# Designing an antibody Fv against the FAD assembly factor SdhE

Target, FAD assembly factor SdhE from Alphaproteobacteria: MTDDLTVMRKKLLFRAEHRGFKEADIVIGGFVRSRLEVLDREGLDALELLLSAPDQELYAWIMEREAVPAERDASLIADIRRFVAAGGAKQL

Starting design, an antibody Fv with heavy and light variable domains: VH: EVQLQQSGAELVKPGASVKLSCKASGYTFTSYEMHWVKQRPGQGLEWIGLIYPQSGGAYYNEKFKTRATLTVDKSSSTAYMQLSSLTSEDSAVYYCARPNSVRSGGGMDVWGTGTTVTVSS VL: QIVLTQSPALMAASPGEKVTITCSVSSSIYNLSLHWYQQKSETSPKPWIYGTSNLASGVPIRFSGSGSGTSYSLTISSLEAEDAATYYCQQDWGTLFTFGGGTKLEIK

Here is the predicted structure of the unmutated complex.
Amino acid sequence: MTDDLTVMRKKLLFRAEHRGFKEADIVIGGFVRSRLEVLDREGLDALELLLSAPDQELYAWIMEREAVPAERDASLIADIRRFVAAGGAKQL
Amino acid sequence: EVQLQQSGAELVKPGASVKLSCKASGYTFTSYEMHWVKQRPGQGLEWIGLIYPQSGGAYYNEKFKTRATLTVDKSSSTAYMQLSSLTSEDSAVYYCARPNSVRSGGGMDVWGTGTTVTVSS
Amino acid sequence: QIVLTQSPALMAASPGEKVTITCSVSSSIYNLSLHWYQQKSETSPKPWIYGTSNLASGVPIRFSGSGSGTSYSLTISSLEAEDAATYYCQQDWGTLFTFGGGTKLEIK
Repeated sequence: MTDDLTVMRKKLLFRAEHRGFKEADIVIGGFVRSRLEVLDREGLDALELLLSAPDQELYAWIMEREAVPAERDASLIADIRRFVAAGGAKQL
Repeated sequence: EVQLQQSGAELVKPGASVKLSCKASGYTFTSYEMHWVKQRPGQGLEWIGLIYPQSGGAYYNEKFKTRATLTVDKSSSTAYMQLSSLTSEDSAVYYCARPNSVRSGGGMDVWGTGTTVTVSS
Repeated sequence: QIVLTQSPALMAASPGEKVTITCSVSSSIYNLSLHWYQQKSETSPKPWIYGTSNLASGVPIRFSGSGSGTSYSLTISSLEAEDAATYYCQQDWGTLFTFGGGTKLEIK
């Protein structure tokens, strides 16, 4: 019996890698793939909520083109911003 | 038990370089960022940057970018920081630190033992 | 760059007193991005409070954290001698991590 975390990780990876345009797939999918195995349930829940955002808005927050809304997880977005700046997405 | 063991104290001359090490144990080295932090005597903490051990990609505080180089050796689970063109302002304790896995940005939950660097003529 | 200003820089208090240390942030940040560390003489910093109000493992319940926006605090409800240390706040909202200047707490 596959536990809930295993199923959740597979679902989140798929959603992260199929965002609807190439730049978002690379950036968001790359970050999720790099973090998926070390996030606990709380981290996976936070990631799931973040991935519910529209692709263009999420990408604009990550690229610092728009401010992060107060209701969104700014610390997780900051992690993605650092990951992108360090060239981590290119490794995937 | 998660541990970050840092290399021993360094006494170096101005203009030289130093390479500090941070050996990780008790966790999957390639799954966490490694951060570096500077503390001058009697002063606060200053963030130098981070490295992603899986890729070797690094992100720097601009203040340190021209003189600091972060690297890793995945086979030995060891992170390194090289600091060049040393001046007396580089005399400090240098820490490596690993972030909390709960929600990225949950703070630094494991700190290394610290390496004291003294730059003197 | 997000600047953290701690106050007071130095304080002394008697055992049993309530102590409050503040961290002012130069622009509003998300409270889950504000953390506290305890550092004693000649030792590494220890995680103390993360995400404004969550106690790190082993931290006594007399400690608490609170705040939002630009104003954050660490409170010790009844000071004990072992609480003498320097306390630092730190933020990870922006891509550059920054620390407060520290508050050195001494026991009278």

Every structure here is predicted, and every verdict on binding is computed from the interfaces in those structures, not measured. Residues are numbered sequentially along each chain.

## 1. Heavy R103K and S104G, light S33T

This variant is a predicted loss, so the baseline stays as it is. In the baseline, heavy Arg103 (CDR-H3) forms a salt bridge with target Asp73 and lies against Glu42. Its neighbor Ser104 bonds to Ser75 through its backbone and to Asp79 through its side chain, while light Ser33 (CDR-L1) only grazes Ser75. With the three mutations, the model no longer places the binder with confidence. Lysine keeps the positive charge and glycine gives up the hydroxyl, but the contacts do not show which mutation does the harm.

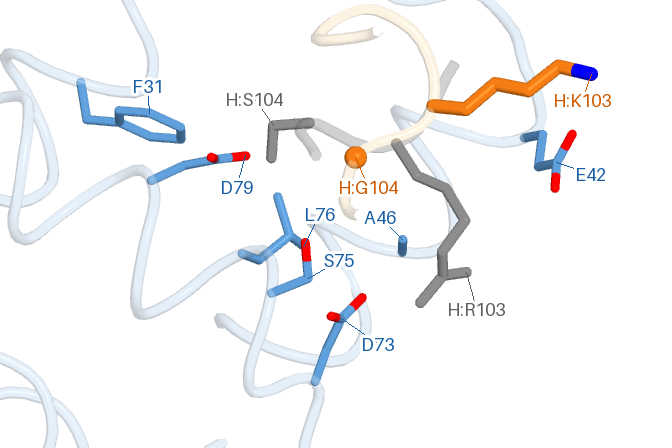
Heavy R103K and S104G near target Glu42, Asp73, Ser75 and Asp79, with the old side chains in gray, the new ones in orange and the target's residues in blue. Dashes in these pictures mark polar contacts in a single prediction; the discussion ignores those that don't recur across predictions.

## 2. Heavy G57F

This single mutation is a large predicted loss, and the baseline is kept. Heavy Gly57, in CDR-H2, sits at the edge of target Ala86 and makes only slight contact. Phenylalanine puts a large aromatic ring where there was no side chain at all, and the predicted placement becomes unreliable. The likely reason is size: this spot seems to have little room for bulk.

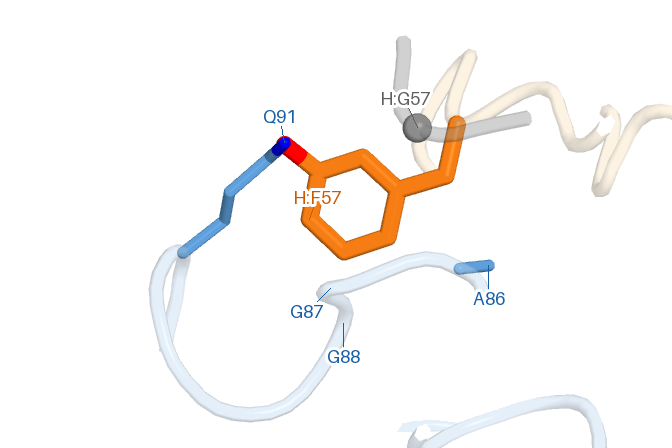
Heavy G57F beside target Ala86, Gly87, Gly88 and Gln91.

## 3. Heavy E33L

Here too the result is a large predicted loss, and the baseline does not change. Heavy Glu33 (CDR-H1) forms a salt bridge with target Arg35, although it also lies close to Asp79, which carries the same negative charge. Leucine removes both the attraction and the repulsion, and the model finds no dependable arrangement. As this is the only mutation, the inference is fairly direct: pairing with arginine appears to be worth more than relief from Asp79.

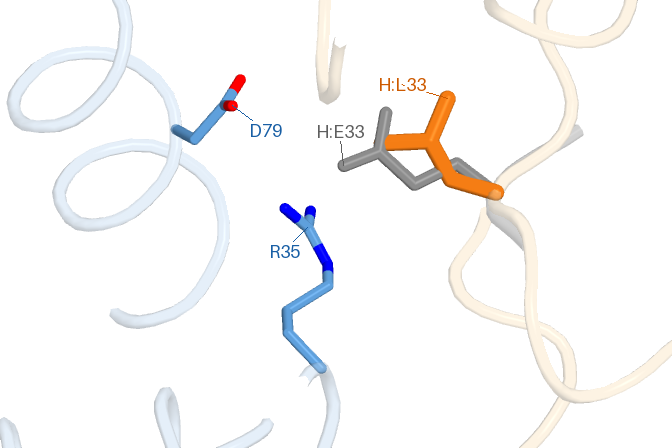
Heavy E33L near target Arg35 and Asp79, with the variant laid onto the earlier design's pose.

## 4. Heavy Y59F

Taking one hydroxyl off heavy Tyr59 gives a predicted loss, and the baseline stands. This CDR-H2 residue rests against target Arg82 and Ala85. Phenylalanine keeps the ring, yet confidence in the placement disappears. The baseline shows no hydrogen bond from this hydroxyl to the target, so the contacts do not explain the result. Perhaps a polar group is useful here for reasons they don't capture.

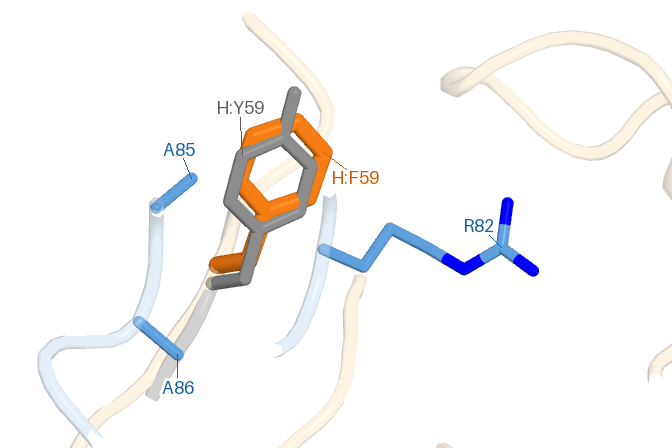
Heavy Y59F near target Arg82, Ala85 and Ala86.

## 5. Heavy G57H and S104D

The pair is a large predicted loss, and neither mutation is carried forward. Gly57 again gives way to a larger side chain beside target Ala86. In CDR-H3, Ser104 had bonded to Asp79 through its side chain and to Ser75 through its backbone. Aspartate places a negative charge next to the target's own Asp79, and repulsion between them is a plausible contributor. The binder is no longer confidently placed, and the two effects cannot be separated.

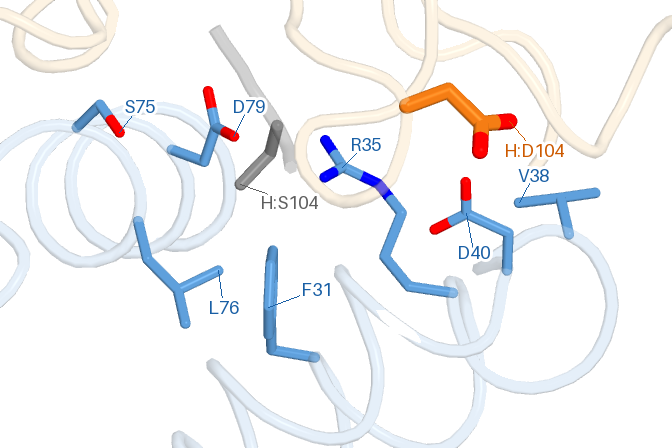
Heavy S104D near target Ser75 and Asp79, with the variant laid onto the earlier design's pose.

## 6. Heavy L50S and G57E

Another large predicted loss follows, and the baseline remains. Both positions are in CDR-H2 and both touch the target only lightly, Leu50 at Arg82 and Gly57 at Ala86. Serine shrinks the first side chain and makes it polar, while glutamate enlarges the second and gives it a charge. The model loses its firm placement. Bulk at position 57 is a reasonable suspect, but the pairing leaves the role of L50S open.

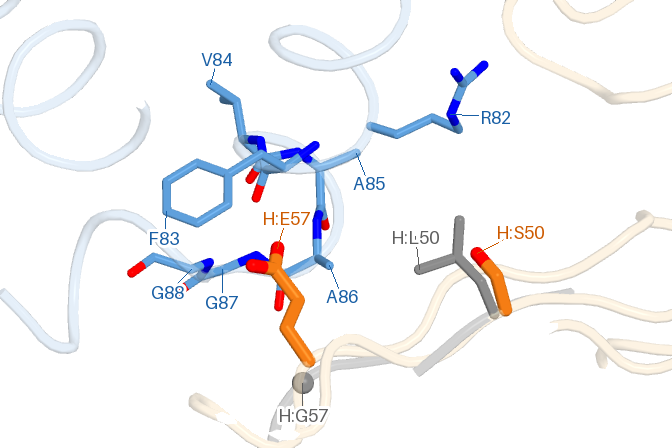
Heavy L50S and G57E near target Arg82 and Ala86, with the variant laid onto the earlier design's pose.

## 7. Heavy A58R, light Y30D and D92K

Together these three mutations bring a large predicted loss, and the baseline is unchanged. Heavy Ala58 (CDR-H2) sits lightly by target Ala86. Light Tyr30 (CDR-L1) covers Asp73 and Ala74, and light Asp92 (CDR-L3) lies at the margin of Ser75, Ala78 and Arg82. The light-chain mutations set like charges near each other, aspartate by Asp73 and lysine by Arg82. That may be why no reliable placement survives, though A58R could also contribute.

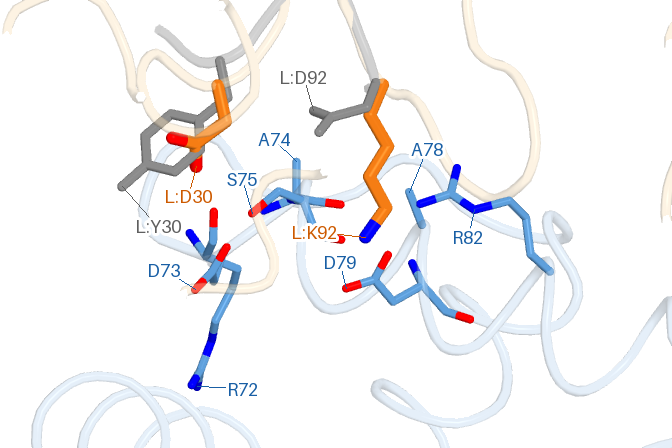
Light Y30D and D92K near target Asp73, Ala74, Ser75 and Arg82, with the variant laid onto the earlier design's pose.

## 8. Heavy Y52L and S104G

This variant is a predicted gain and becomes the new baseline. Heavy Tyr52, in CDR-H2, had covered target Arg82, Phe83 and Ala86, with its side chain bonded to the backbone of Phe83. Leu52 keeps only Phe83 and Ala86. Gly104 gives up the serine's bonds to Ser75 and Asp79, leaving faint contact with both. In exchange, heavy Glu33 now forms a salt bridge with Arg82, and heavy Leu50 rests on the same arginine, although light Gly94 loses its backbone bond there. The new charge pairing probably helps, but the gain belongs to the pair of mutations.

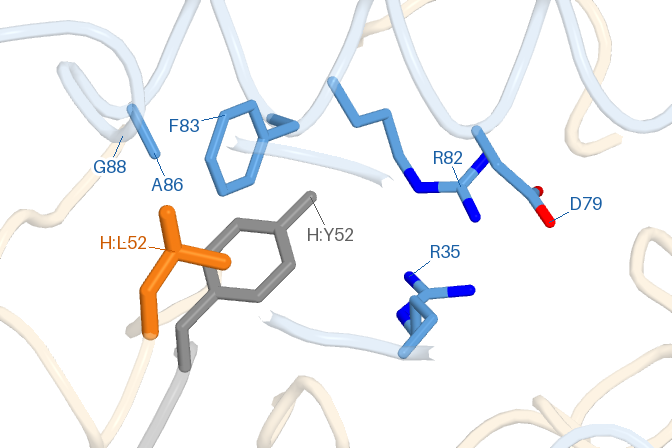
Heavy Y52L near target Arg82, Phe83 and Ala86.

## 9. Heavy L50Y and Y59H, light D92S

The combination is a large predicted gain, and all three mutations join the baseline. Heavy Tyr50 bonds through its side chain to the backbone of target Arg82, and it touches both Arg82 and Ala86, where Leu50 had only Arg82. Heavy His59 keeps the tyrosine's contacts with Ala85 and Ala86. Light Ser92 keeps the backbone bond to Arg82 that Asp92 made. Nearby, light Thr95 picks up Arg81 and Ala85. A tyrosine at position 50 offers both an aromatic face and a polar group, a likely advantage here, although no variant tests it alone.

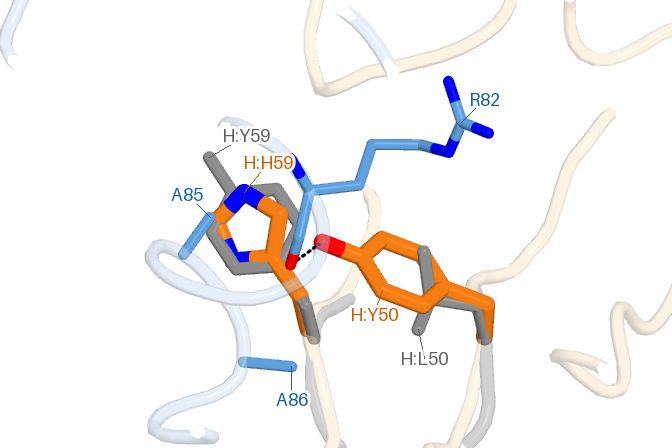
Heavy L50Y and Y59H near target Arg82, Ala85 and Ala86.

## 10. Heavy L52Y, light Y30V

Restoring the starting tyrosine at heavy 52 while changing light Tyr30 is a predicted loss, and the baseline holds. Heavy Tyr52 now meets only target Phe83, without the leucine's contact with Ala86. Light Tyr30 had bonded through its side chain to Asp73 and to the backbone of Ala74, and it also covered Ser75. Valine has no polar group to replace those bonds and just reaches Ala74. Light Leu32 gains Ser75, but heavy Val102 and Gly105 lose contacts with Asp40 and Asp79. The missing tyrosine bonds are a likely part of the cost.

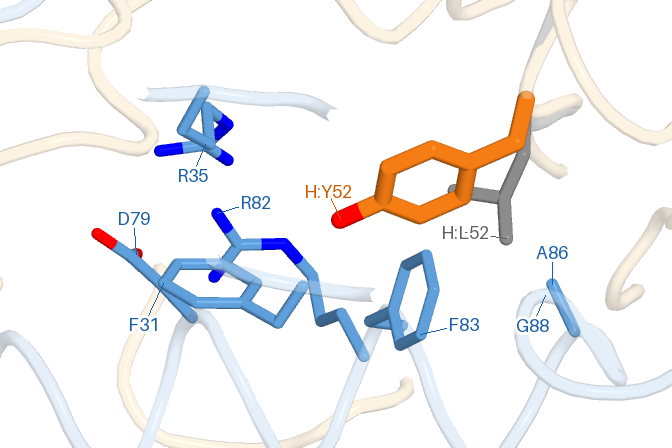
Heavy L52Y near target Arg82, Phe83 and Ala86.

## 11. Heavy T30I, light Y30F and F97G

These mutations give a large predicted loss, and the baseline is retained. Heavy Thr30 (CDR-H1) has only slight contact with target Ser34. Light Phe30 keeps the aromatic ring but lacks the hydroxyl needed for the bonds to Asp73 and the Ala74 backbone. Light F97G, in CDR-L3, strips away a ring that lies on Arg82. The model no longer settles on one placement. Two established light-chain contacts are weakened together, which may explain the size of the drop without dividing the blame.

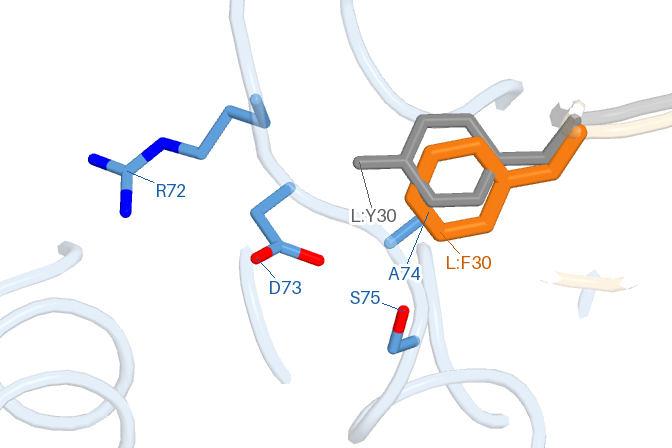
Light Y30F near target Asp73, Ala74 and Ser75, with the variant laid onto the earlier design's pose.

## 12. Heavy S31T, light Y30M and S92Y

Once more the outcome is a large predicted loss, and nothing is carried forward. Heavy Ser31 (CDR-H1) bonds through its side chain to the backbone of target Ser34 and touches Val38; threonine keeps the hydroxyl but is bulkier. Light Met30 is long and greasy, without the tyrosine's hydroxyl. Light Tyr92 is much larger than the serine whose backbone bonds to Arg82. The placement is lost, and the loss of tyrosine's polar contacts at light 30 is only one possible cause.

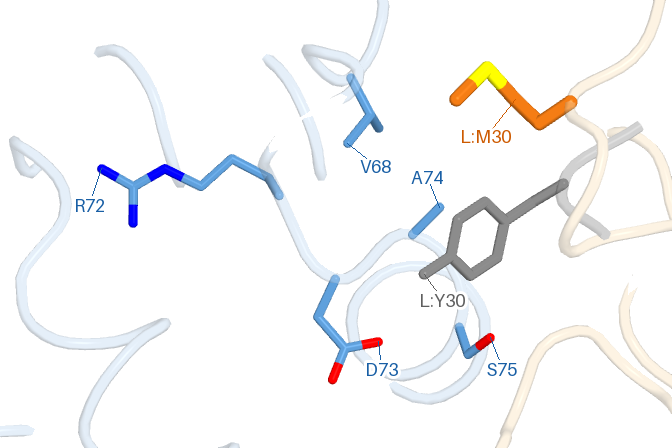
Light Y30M near target Asp73, Ala74 and Ser75.

## 13. Heavy S101L

This lone mutation is a predicted gain and enters the baseline. Heavy Ser101, in CDR-H3, had bonded to target Arg35 through both backbone and side chain. Leu101 gives up those bonds but still lies against Arg35 and now reaches Leu39. Next to it, heavy Val102 gains Leu76 and a backbone bond to Asp79, while losing Asp40; Gly105 loses its own backbone bond to Asp79. The likely benefit is greasy contact with Leu39, which serine did not make.

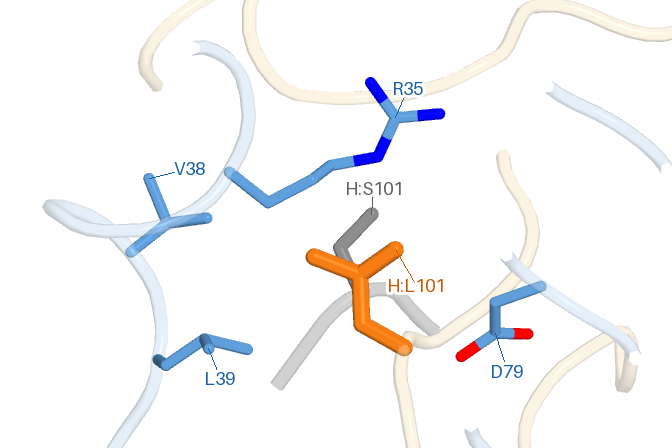
Heavy S101L near target Arg35, Val38, Leu39 and Asp79.

## 14. Heavy S31D and L52F

The result is a predicted loss, so the baseline stays put. Heavy Asp31 still touches target Val38 but no longer bonds to the Ser34 backbone. Heavy Phe52 meets Ser34 and Phe83 and gives up Ala86, which His59 also loses. In CDR-H3, Val102 trades its contacts with Leu76 and Asp79 for a backbone bond to Asp40, and Gly105 regains one to Asp79. The larger ring at position 52 may fit less well than leucine, but S31D could matter as much.

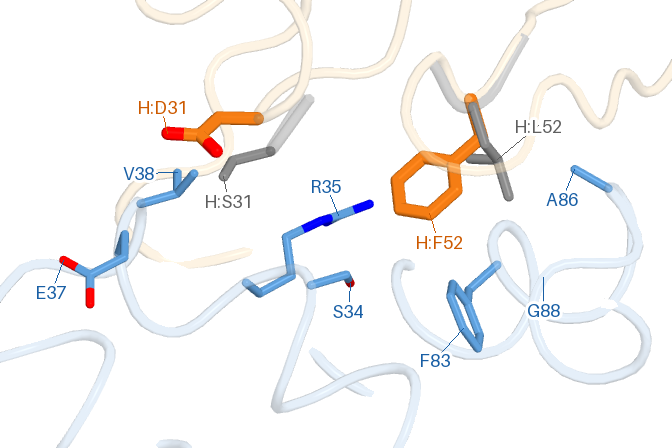
Heavy S31D and L52F near target Ser34, Val38, Phe83 and Ala86.

## 15. Heavy G105H, light W93M

This pair is a predicted loss, and the baseline is kept. Heavy His105 (CDR-H3) does add contacts, touching target Ser75 and bonding through its side chain to Asp79. Light Met93 (CDR-L3), however, loses the tryptophan's contact with Ala74 and keeps only a trace of Ala78. Heavy Ser31 loses its bond to the Ser34 backbone, and Val102 loses Leu76 and Asp79. Methionine's smaller surface probably accounts for some of the loss, with the histidine's share unknown.

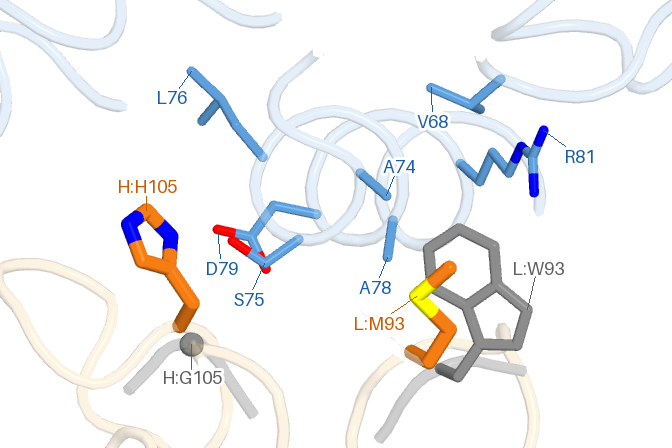
Heavy G105H and light W93M near target Ala74, Ser75, Ala78 and Asp79.

## 16. Heavy E33R and L101H, light Y30A

The three mutations make a large predicted loss, and none is adopted. Heavy Glu33 had formed salt bridges with target Arg35 and Arg82; arginine reverses its charge and faces two positive residues. Heavy His101 replaces the leucine that touches Arg35 and Leu39, and light Ala30 removes nearly all of the tyrosine's side chain. No trustworthy placement remains. Charge repulsion at heavy 33 is a strong candidate, though not an isolated one.

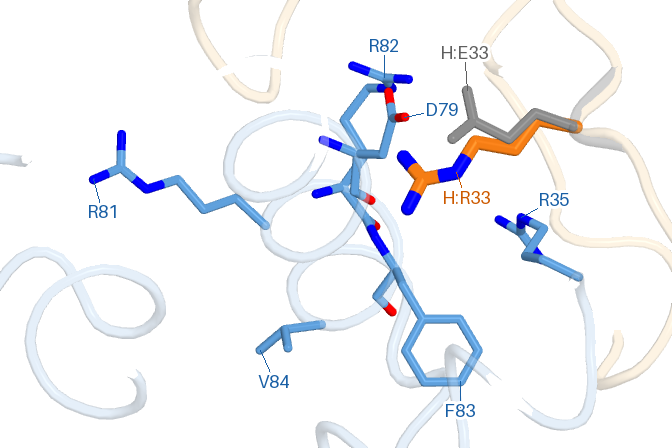
Heavy E33R near target Arg35 and Arg82, with the variant laid onto the earlier design's pose.

## The best design

The best design is the baseline left by heavy S101L. It carries heavy L50Y, Y52L, Y59H, S101L and S104G with light D92S, and is a large predicted gain over the start.

Final design, heavy and light: VH: EVQLQQSGAELVKPGASVKLSCKASGYTFTSYEMHWVKQRPGQGLEWIGYILPQSGGAHYNEKFKTRATLTVDKSSSTAYMQLSSLTSEDSAVYYCARPNLVRGGGGMDVWGTGTTVTVSS VL: QIVLTQSPALMAASPGEKVTITCSVSSSIYNLSLHWYQQKSETSPKPWIYGTSNLASGVPIRFSGSGSGTSYSLTISSLEAEDAATYYCQQSWGTLFTFGGGTKLEIK

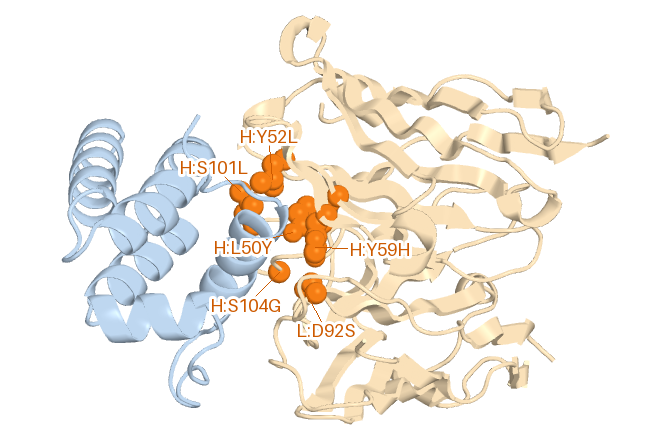
The whole final complex, with the target in pale blue, the binder in pale orange and the side chains that differ from the start as orange spheres.

## What this target wants from a binder

The predictions favor a negative charge at heavy 33, facing target Arg35 and Arg82. Glutamate serves there, leucine alone fails, and arginine fails in company. Around Arg82 and Ala86, they favor tyrosine at heavy 50 and a modest greasy residue, leucine, at heavy 52, where tyrosine and phenylalanine both appear in losing combinations. Heavy 59 accepts histidine within a winning combination, but phenylalanine alone does worse than tyrosine. Heavy 57 is best left as glycine, since every larger replacement tried there comes with a large loss.

In CDR-H3, leucine at heavy 101 suits the patch by Arg35 and Leu39, the clearest single gain. On the light chain, tyrosine at 30 combines ring contact with bonds to Asp73 and the Ala74 backbone; all five replacements sit in losing variants, though never alone. Keeping the aromatic residues at light 93 and 97 also looks prudent, on thinner evidence. Above all, the predictions advise against positive charge near Arg35 and Arg82, added negative charge near Asp73 and Asp79, and bulk beside Ala86 at heavy 57.